# Side-chain replacements in a minibinder against a tetratricopeptide repeat protein

The surface covered by the binder lay on two neighbouring stretches of the target, a tetratricopeptide repeat protein. In one, a helix ended in two glutamates and ran into a loop of alanine, proline and threonine. In the other, a helix displayed alanines, leucines and an isoleucine alongside an arginine and a glutamate.

Target sequence: MNTTTPFSLRLSWAQSLFERGDFRAAATALAELVDELEPATGLAAGQGSDAGMVVEAEILHGTTELRLLLARAYFHSAQFTRAETVLVRIVEEAPTDGYAHLLLGRTLQRAGRHDEAARPLALAEILGDYERPSAYGSPVDRSE

Starting sequence of the 64-residue minibinder: PSLEEQIERVERLLAEGKRDIDELLDKFVNGEVDNSEEIKQKFYDMIERYLANFFELKRLKAMQ

Predicted complex (target, then binder):
């Protein structure tokens, strides 16, 4: 994959590698995509009017999903230190994501760090029933 | 209040919120509280408040 290939096509390729179980190759491809977005997230945060703040929130949400896929690829390829680094950032920025907490706890367990896994696993259990409103069922619909 | 004062207040709210969540989570892990719907809702409220303050801080810092 070279840098002239569109981001969306490179993402589709990485997702394909993941779906086929080639987790090491998927992690390599996904890490490159994540690296391309991290500086943009920082730069977008510095430019904001209200529209810039909305764009930053959407970029942060989108990069959370991509980073979660990367963490899954690291986890399934037994790269636990790399998975942990990614997941710690995810739970700081998306603390209601029960799956991210679960994967962090599982990562720590597989790394033999069972005492440290207790808190993420507990949060995953607590948040497992948590359901965020859909866009159509959000509080905004109540006022319109 | 000044922008700097607003940022400092939100930073304190984040620190307090994180401490409160960690304390309740420790009780949960240690078996001092159960996994009741009341405890789950308390966690949801605390985490949602923390998240709201997190985004408010990002918004305020973008105004500097």
């Amino acid at each position: 994959m070279n840098t002239t290939t569109p981001f969306s096509l490179r993402l589709s390729w990485a997702q394909s590698l993941f779906e086929r179980g080639d987790f090491r190759a998927a992690a390599t491809a996904l890490a490159e995509l994540v690296d391309e977005l991290e500086p943009a997230t920082g730069l977008a945060a510095g430019q904001g009017s209200d529209a810039g703040m909305v764009v930053e929130a959407e970029i942060l949400h989108g990069t959370t999903e991509l980073r979660l896929l990367l963490a899954r690829a690291y986890f399934h390829s037994a790269q636990f230190t790399r998975a942990e680094t990614v997941l710690v950032r995810i739970v700081e920025e998306a603390p209601t994501d029960g799956y991210a907490h679960l994967l962090l706890g599982r990562t720590l367990q597989r790394a033999g760090r069972h005492d440290e896994a207790a808190r993420p696993l507990a949060l995953a259990e607590i948040l497992g029933d948590y359901e965020r409103p859909s866009a159509y069922g959000s509080p905004v619909d109540r006022s319109e | 209040p000044s922008l700097e004062e607003q940022i400092e207040r939100v930073e304190r709210l984040l620190a307090e919120g994180k401490r409160d969540i960690d304390e309740l989570l420790d009780k949960f892990v240690n078996g001092e509280v159960d996994n009741s719907e009341e405890i789950k809702q308390k966690f949801y409220d605390m985490i949602e408040r923390y998240l709201a303050n997190f985004f408010e801080l990002k918004r305020l810092k973008a105004m500097q």

All structures and outcomes were computed rather than measured, with each replacement judged by how a structure prediction model rated the interface. Each variant was made from the running best, initially the starting design, and compared with it. A replacement was carried forward only when its variant became the running best.

## Variant 1: L51E

Leu51, in the binder's second helix, was replaced with negatively charged glutamate. The starting design could not be placed reliably on the target, so none of its residues had assignable contacts. Predicted affinity was about the same, and leucine stayed. Glu51 lay against target Pro95, but that contact brought no evident advantage in this background.

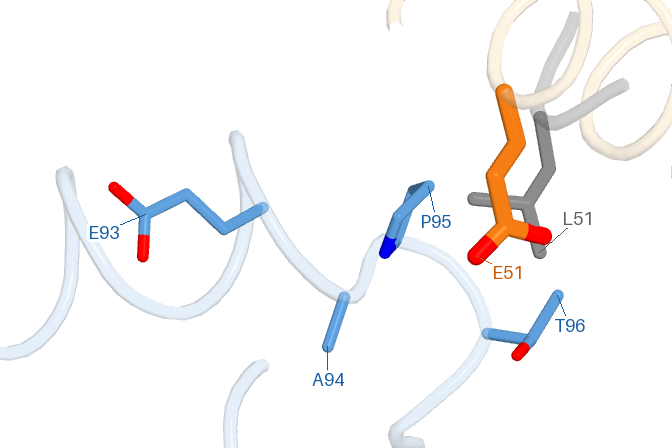
L51E near target Glu93, Ala94, Pro95 and Thr96, with the old side chain in gray, the new one in orange and target residues in blue. Each close-up shows one of several predicted models, with close polar atoms joined by dashes; the text follows the consensus of the predictions, so the two can differ.

## Variant 2: F43L

Phe43, also in the second helix and without known partners, was changed to leucine, a smaller nonpolar residue. Computed binding went down. The binder's position remained uncertain, so no particular contact could account for the decline.

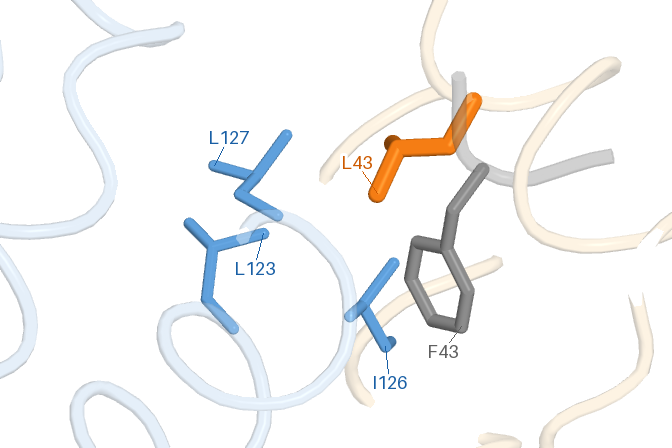
F43L shown with target Leu123, Ile126 and Leu127.

## Variant 3: F43R

The same phenylalanine was replaced with arginine, which is long and positively charged. This variant was predicted to bind more weakly than the starting design. It gave no dependable complex to inspect, although a charge may have been unwelcome in place of a nonpolar ring.

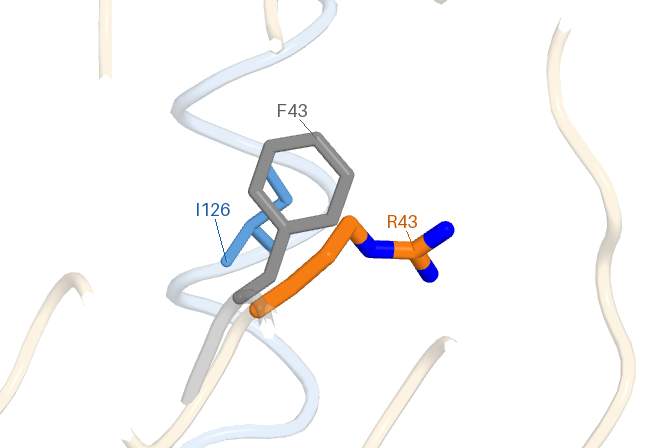
F43R beside target Ile126, with the old binder superimposed on the new pose.

## Variant 4: I47L

Ile47 in the binder's second helix became leucine, an isomer that branches farther from the backbone. Computed binding hardly moved, and isoleucine was retained. Neither residue could be assigned contacts, but their similar size and hydrophobicity were consistent with the result.

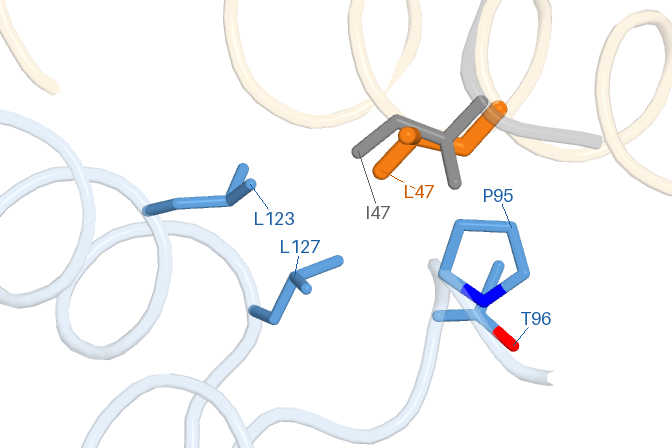
I47L shown with target Pro95, Thr96, Leu123 and Leu127.

## Variant 5: D26G

In the binder's first helix, Asp26 was replaced with glycine, removing an acidic side chain. The replacement was expected to reduce affinity. With the docking still unresolved, the cause was unclear; one possibility was that glycine's flexibility destabilized the helix.

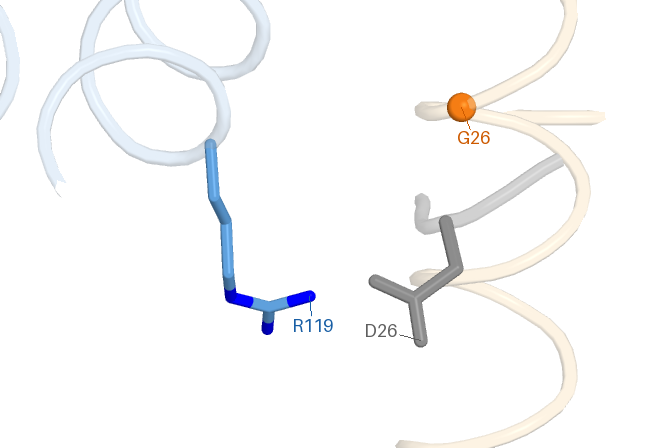
D26G beside target Arg119.

## Variant 6: D22W

Asp22, one turn earlier in that helix, was exchanged for the bulky aromatic residue tryptophan. Predicted affinity was lower. No trustworthy contacts emerged to distinguish the effect of losing the charge from that of adding bulk.

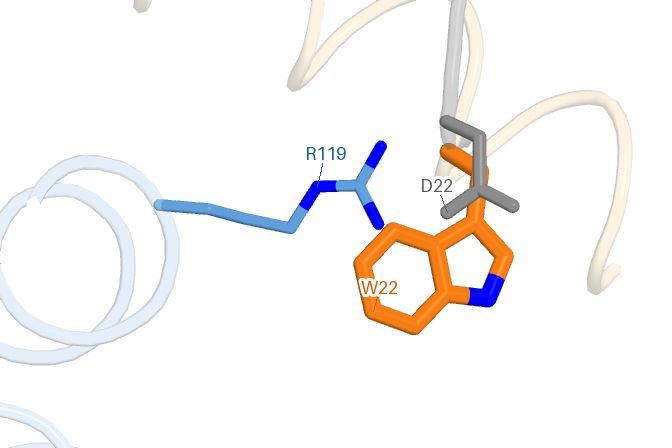
D22W beside target Arg119.

## Variant 7: F55D

Phe55, late in the binder's second helix, was replaced with aspartate. Computed binding fell, and the binder again lacked a well-defined position. Aspartate is a poor helix former and cannot reproduce a ring's packing, so the binder's own fold may have suffered.

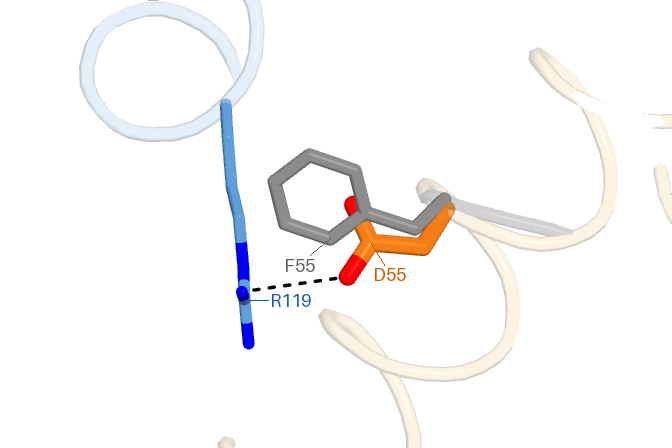
F55D and target Arg119, with the old binder superimposed on the new pose.

## Variant 8: Y50V

Tyr50 in the binder's second helix was changed to the smaller, branched valine. The variant was predicted to bind more weakly, leaving the starting design as the running best. Lost aromatic surface or valine's modest helix propensity might have contributed, but the modelled complex was too uncertain to say.

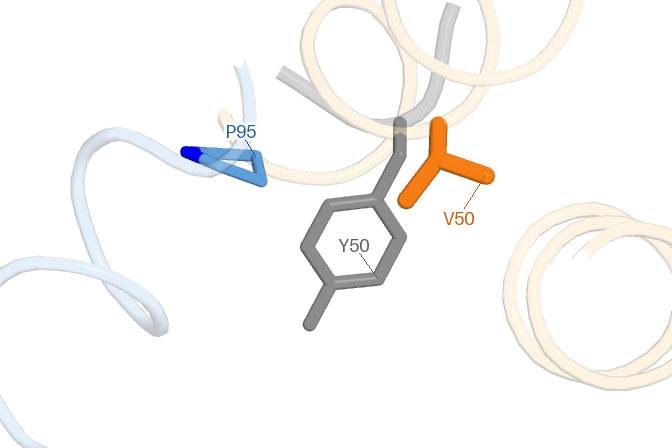
Y50V beside target Pro95.

## Variant 9: F54Q

Phe54, another second-helix residue with no assignable partners, was replaced with polar, uncharged glutamine. Predicted affinity was far higher, and this variant became the running best.

The binder now had a defined position, yet Gln54 only grazed target Glu92. So light a contact did not explain so large a gain. Glutamine may have suited this acidic edge better than a large hydrophobic ring, allowing the rest of the binder to settle against the target.

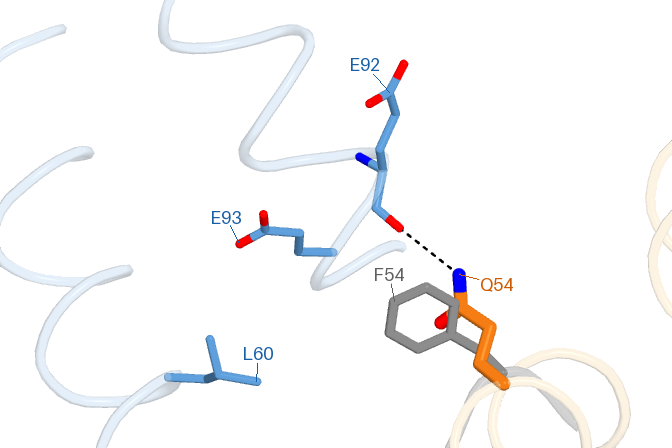
F54Q shown with target Leu60, Glu92 and Glu93.

## Variant 10: Y44K

With F54Q in place, Tyr44 in the binder's second helix was changed to lysine. The tyrosine had rested against target Ile126, Leu127 and Tyr130 and formed a hydrogen bond to the backbone of Ile126. Computed binding went up, and Y44K was carried forward.

Lys44 still touched Ile126 and Leu127, although the hydrogen bond and the Tyr130 contact were gone. The binder shifted, bringing its Lys40 against target Ile126. Lysine's hydrocarbon stem can cover nonpolar surface while its charged tip stays in water, and the new seating probably outweighed the lost contacts.

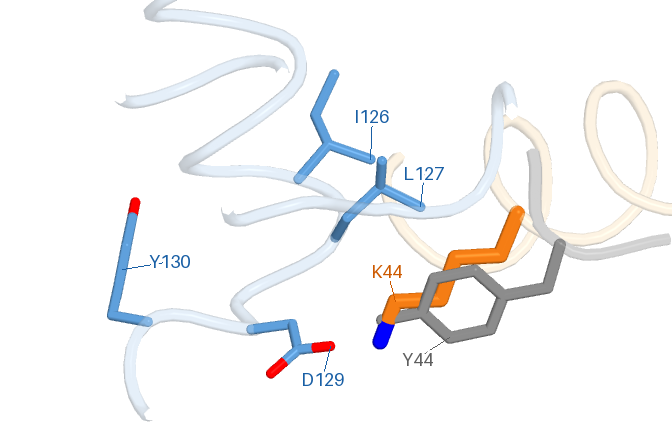
Y44K shown with target Ile126, Leu127, Asp129 and Tyr130.

## Variant 11: D22N

Binder Asp22, which formed a salt bridge from the first helix to target Arg119, was replaced with its neutral counterpart, asparagine. The variant was predicted to bind more weakly and was set aside.

Asn22 made a hydrogen bond to Arg119 in place of the salt bridge. Elsewhere, a hydrogen bond that the running best made between its Gln54 and the backbone of target Glu92 disappeared. Because aspartate and asparagine are nearly the same size, the comparison suggested that the negative charge mattered.

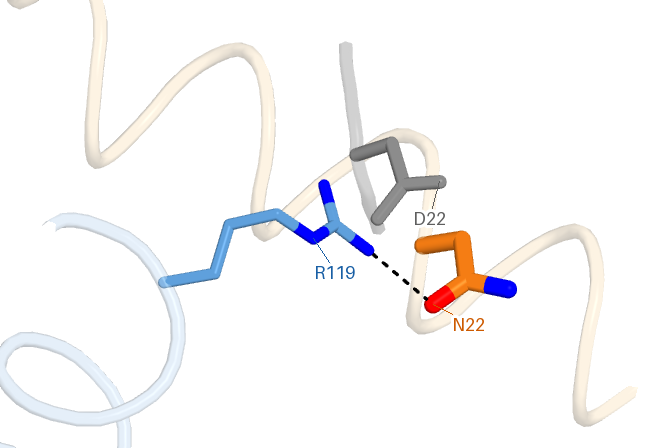
D22N beside target Arg119.

## Variant 12: I47F

Binder Ile47, which sat against Pro95 and Thr96 in the target's loop, was enlarged to phenylalanine. Predicted affinity was lower, so isoleucine stayed.

The ring kept both contacts and also reached target Leu123, but binder Gln54 lost its hydrogen bond to the target's Glu92 backbone. The added bulk may have disturbed the seating of the second helix, gaining a local contact at the expense of one two turns away.

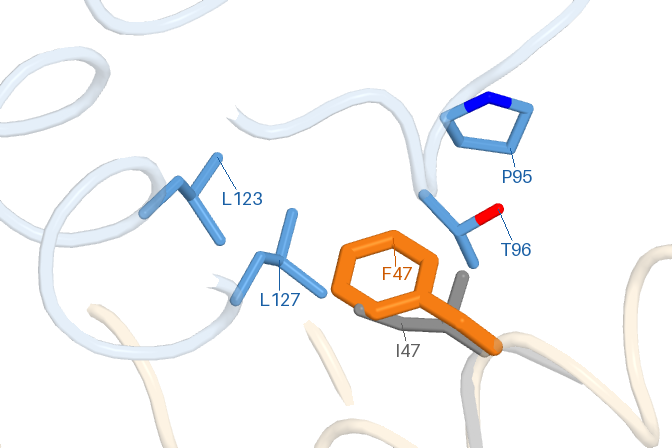
I47F with target Pro95, Thr96, Leu123 and Leu127, the old binder superimposed on the new pose.

## Variant 13: L51E

Binder Leu51, now in contact with target Pro95, was replaced with glutamate in the design carrying F54Q and Y44K. This variant was predicted to bind more tightly and became the running best.

Glu51 lay against both Pro95 and Thr96 and formed a hydrogen bond to the threonine, while binder Gln54 gained contact with Pro95. Glutamate apparently suited the loop by offering methylene groups for packing and a carboxylate for hydrogen bonding. The same replacement had been neutral in variant 1, so its benefit probably depended on the positioning supplied by one or both of the retained replacements.

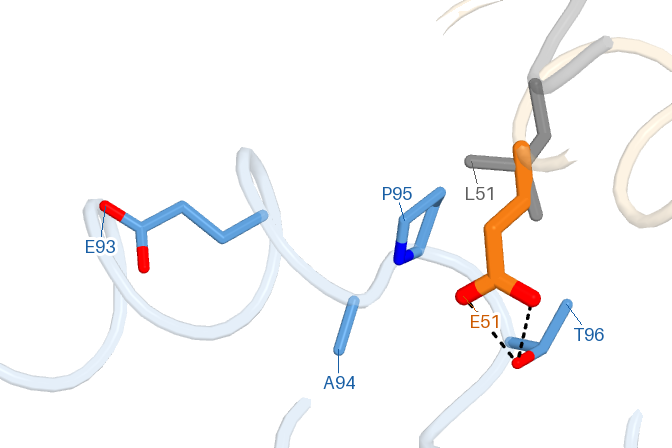
L51E shown with target Glu93, Ala94, Pro95 and Thr96.

## Variant 14: F43L

Binder Phe43, which now leaned on target Ile126, was changed to leucine. The replacement was expected to enhance affinity, and it joined the running best.

Leu43 preserved the Ile126 contact. Binder Glu51 gained a hydrogen bond to the backbone of target Thr96, while binder Asn35 lost one to target Glu125. A smaller nonpolar residue may have let the second helix fit the target's loop better. That advantage presumably required a binder that was already well seated, since F43L had lowered predicted affinity in the starting design.

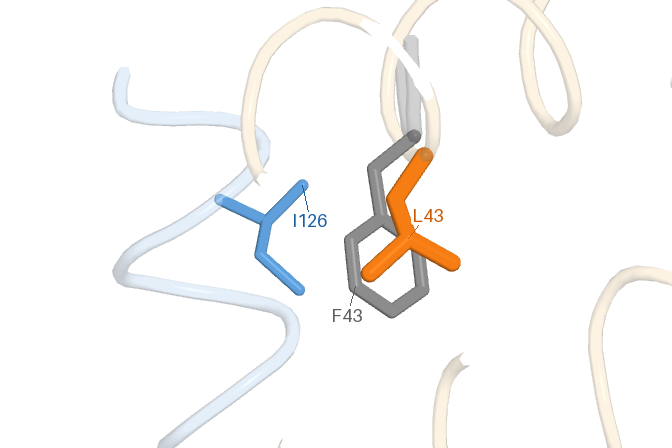
F43L beside target Ile126.

## Variant 15: N35S

Asn35, in the loop between the binder's helices, only brushed target Glu125 and was shortened to serine. Computed binding was essentially unchanged, and the replacement was not kept. Ser35 made no persistent contact with the target, suggesting that this position contributed little.

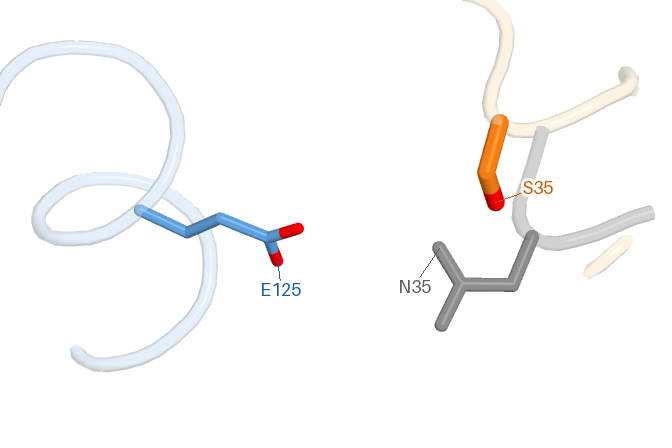
N35S shown with target Glu125.

## Variant 16: E48T

Glu48, in the binder's second helix and resting on target Thr96, was replaced with threonine. Predicted affinity stayed level, and the running best stood. The shorter Thr48 scarcely reached Thr96, which implied that close contact at this position was dispensable.

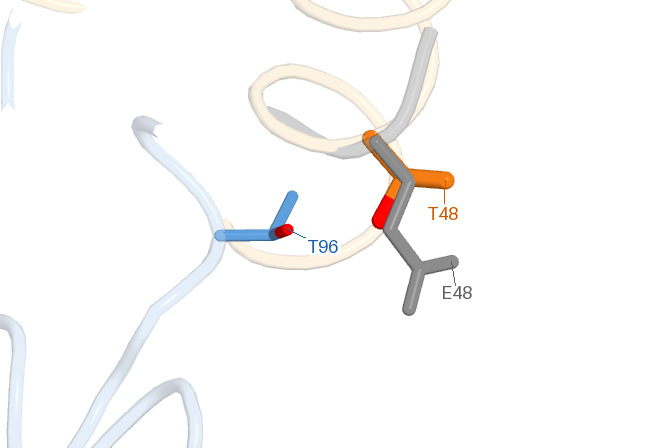
E48T beside target Thr96.

## Variant 17: I47V

Binder Ile47, by now touching target Pro95, Thr96 and Leu127, was trimmed by one carbon to valine. The variant was predicted to bind about as tightly and was not adopted. Val47 kept the same partners. Taken with the leucine and phenylalanine variants, this suggested that the position tolerated modest aliphatic changes more readily than an aromatic ring.

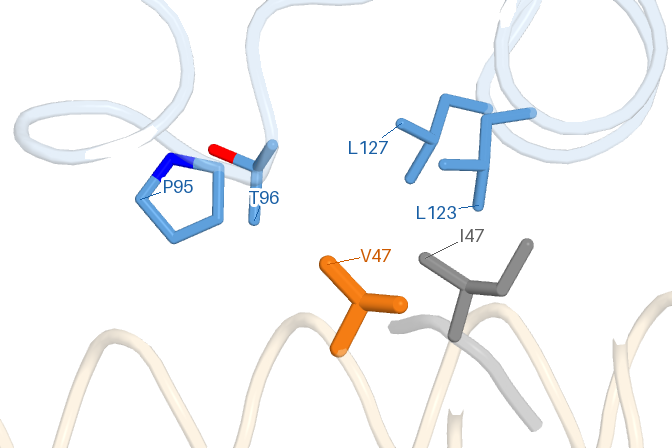
I47V shown with target Pro95, Thr96, Leu123 and Leu127.

## Variant 18: D26P

Asp26, which formed a salt bridge from the binder's first helix to target Arg119, was replaced with proline. Computed binding was about the same, and aspartate was retained.

Pro26 had no lasting contact with the target, and binder Lys44 and Ile47 both lost touch with target Leu127. The contacts did not explain why these losses, or proline's tendency to disrupt helices, cost so little. Binder Asp22 may have been a sufficient partner for Arg119. Glycine here had lowered predicted affinity, but in the starting design, so the two results were not directly comparable.

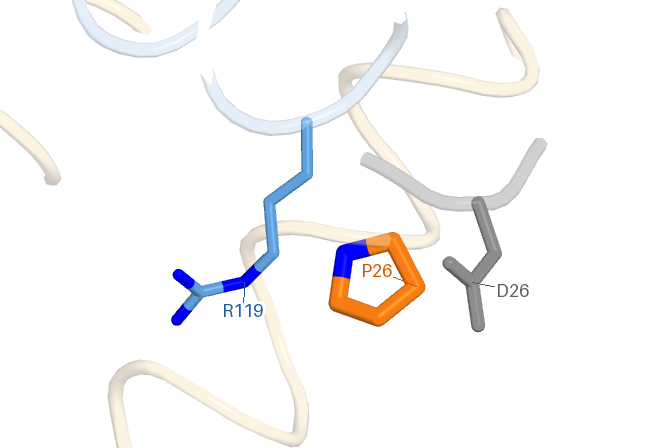
D26P shown with target Arg119.

## Variant 19: E48Q

Binder Glu48, still against target Thr96, became glutamine, which has a similar shape but no charge. Predicted affinity showed no appreciable change, and glutamate stayed. Gln48 made only glancing contact with Thr96. As with threonine, neither the charge nor the close packing appeared necessary.

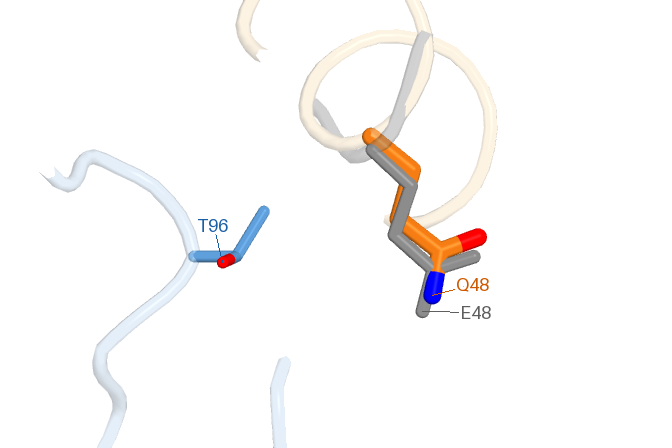
E48Q beside target Thr96.

## The design carrying F43L, Y44K, L51E and F54Q

Variant 14 was the best design overall. It formed a confidently modelled interface and was predicted to bind far more tightly than the starting design.

Final sequence: PSLEEQIERVERLLAEGKRDIDELLDKFVNGEVDNSEEIKQKLKDMIERYEANQFELKRLKAMQ

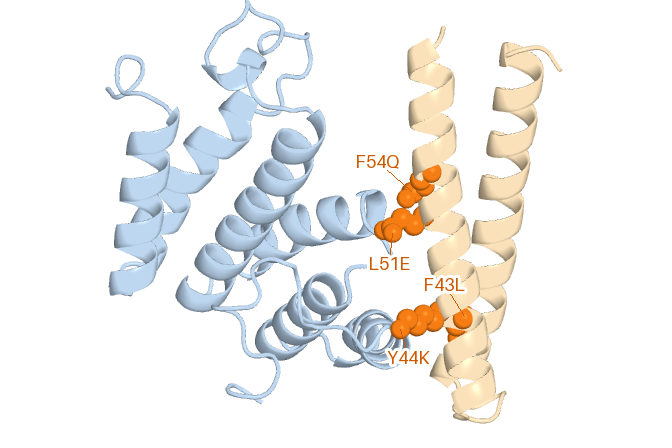
The whole final complex, with the target in pale blue, the binder in pale orange and the side chains from F43L, Y44K, L51E and F54Q as orange spheres.

## What the target wanted from a binder

Near target Glu92, Pro95 and Thr96, the predictions favored polar side chains able both to pack and to form hydrogen bonds: glutamine at binder position 54 and, once the binder was seated, glutamate at 51. Beside them, an aliphatic residue at 47 spanned the target's loop and Leu127, while binder Tyr50 rested on Pro95.

Over target Ile126 and Leu127, the predictions favored lysine at binder position 44 and, with the other replacements present, leucine at 43, both slimmer than the original aromatic residues. Target Arg119 was best served by a negative charge at binder position 22. Binder Leu25, Phe28 and Val29 also covered this target helix, and binder Lys40 formed a salt bridge with target Glu125, although these positions were never varied. Positions 35 and 48 appeared tolerant, and the salt bridge from 26 seemed dispensable in the final background.

The predictions argued against aromatic bulk at binder positions 47 and 54 and against removing the charge at 22. Glycine at 26, arginine at 43, valine at 50 and aspartate at 55 were also disfavored, but were examined only in the starting design and might behave differently in a well-seated binder.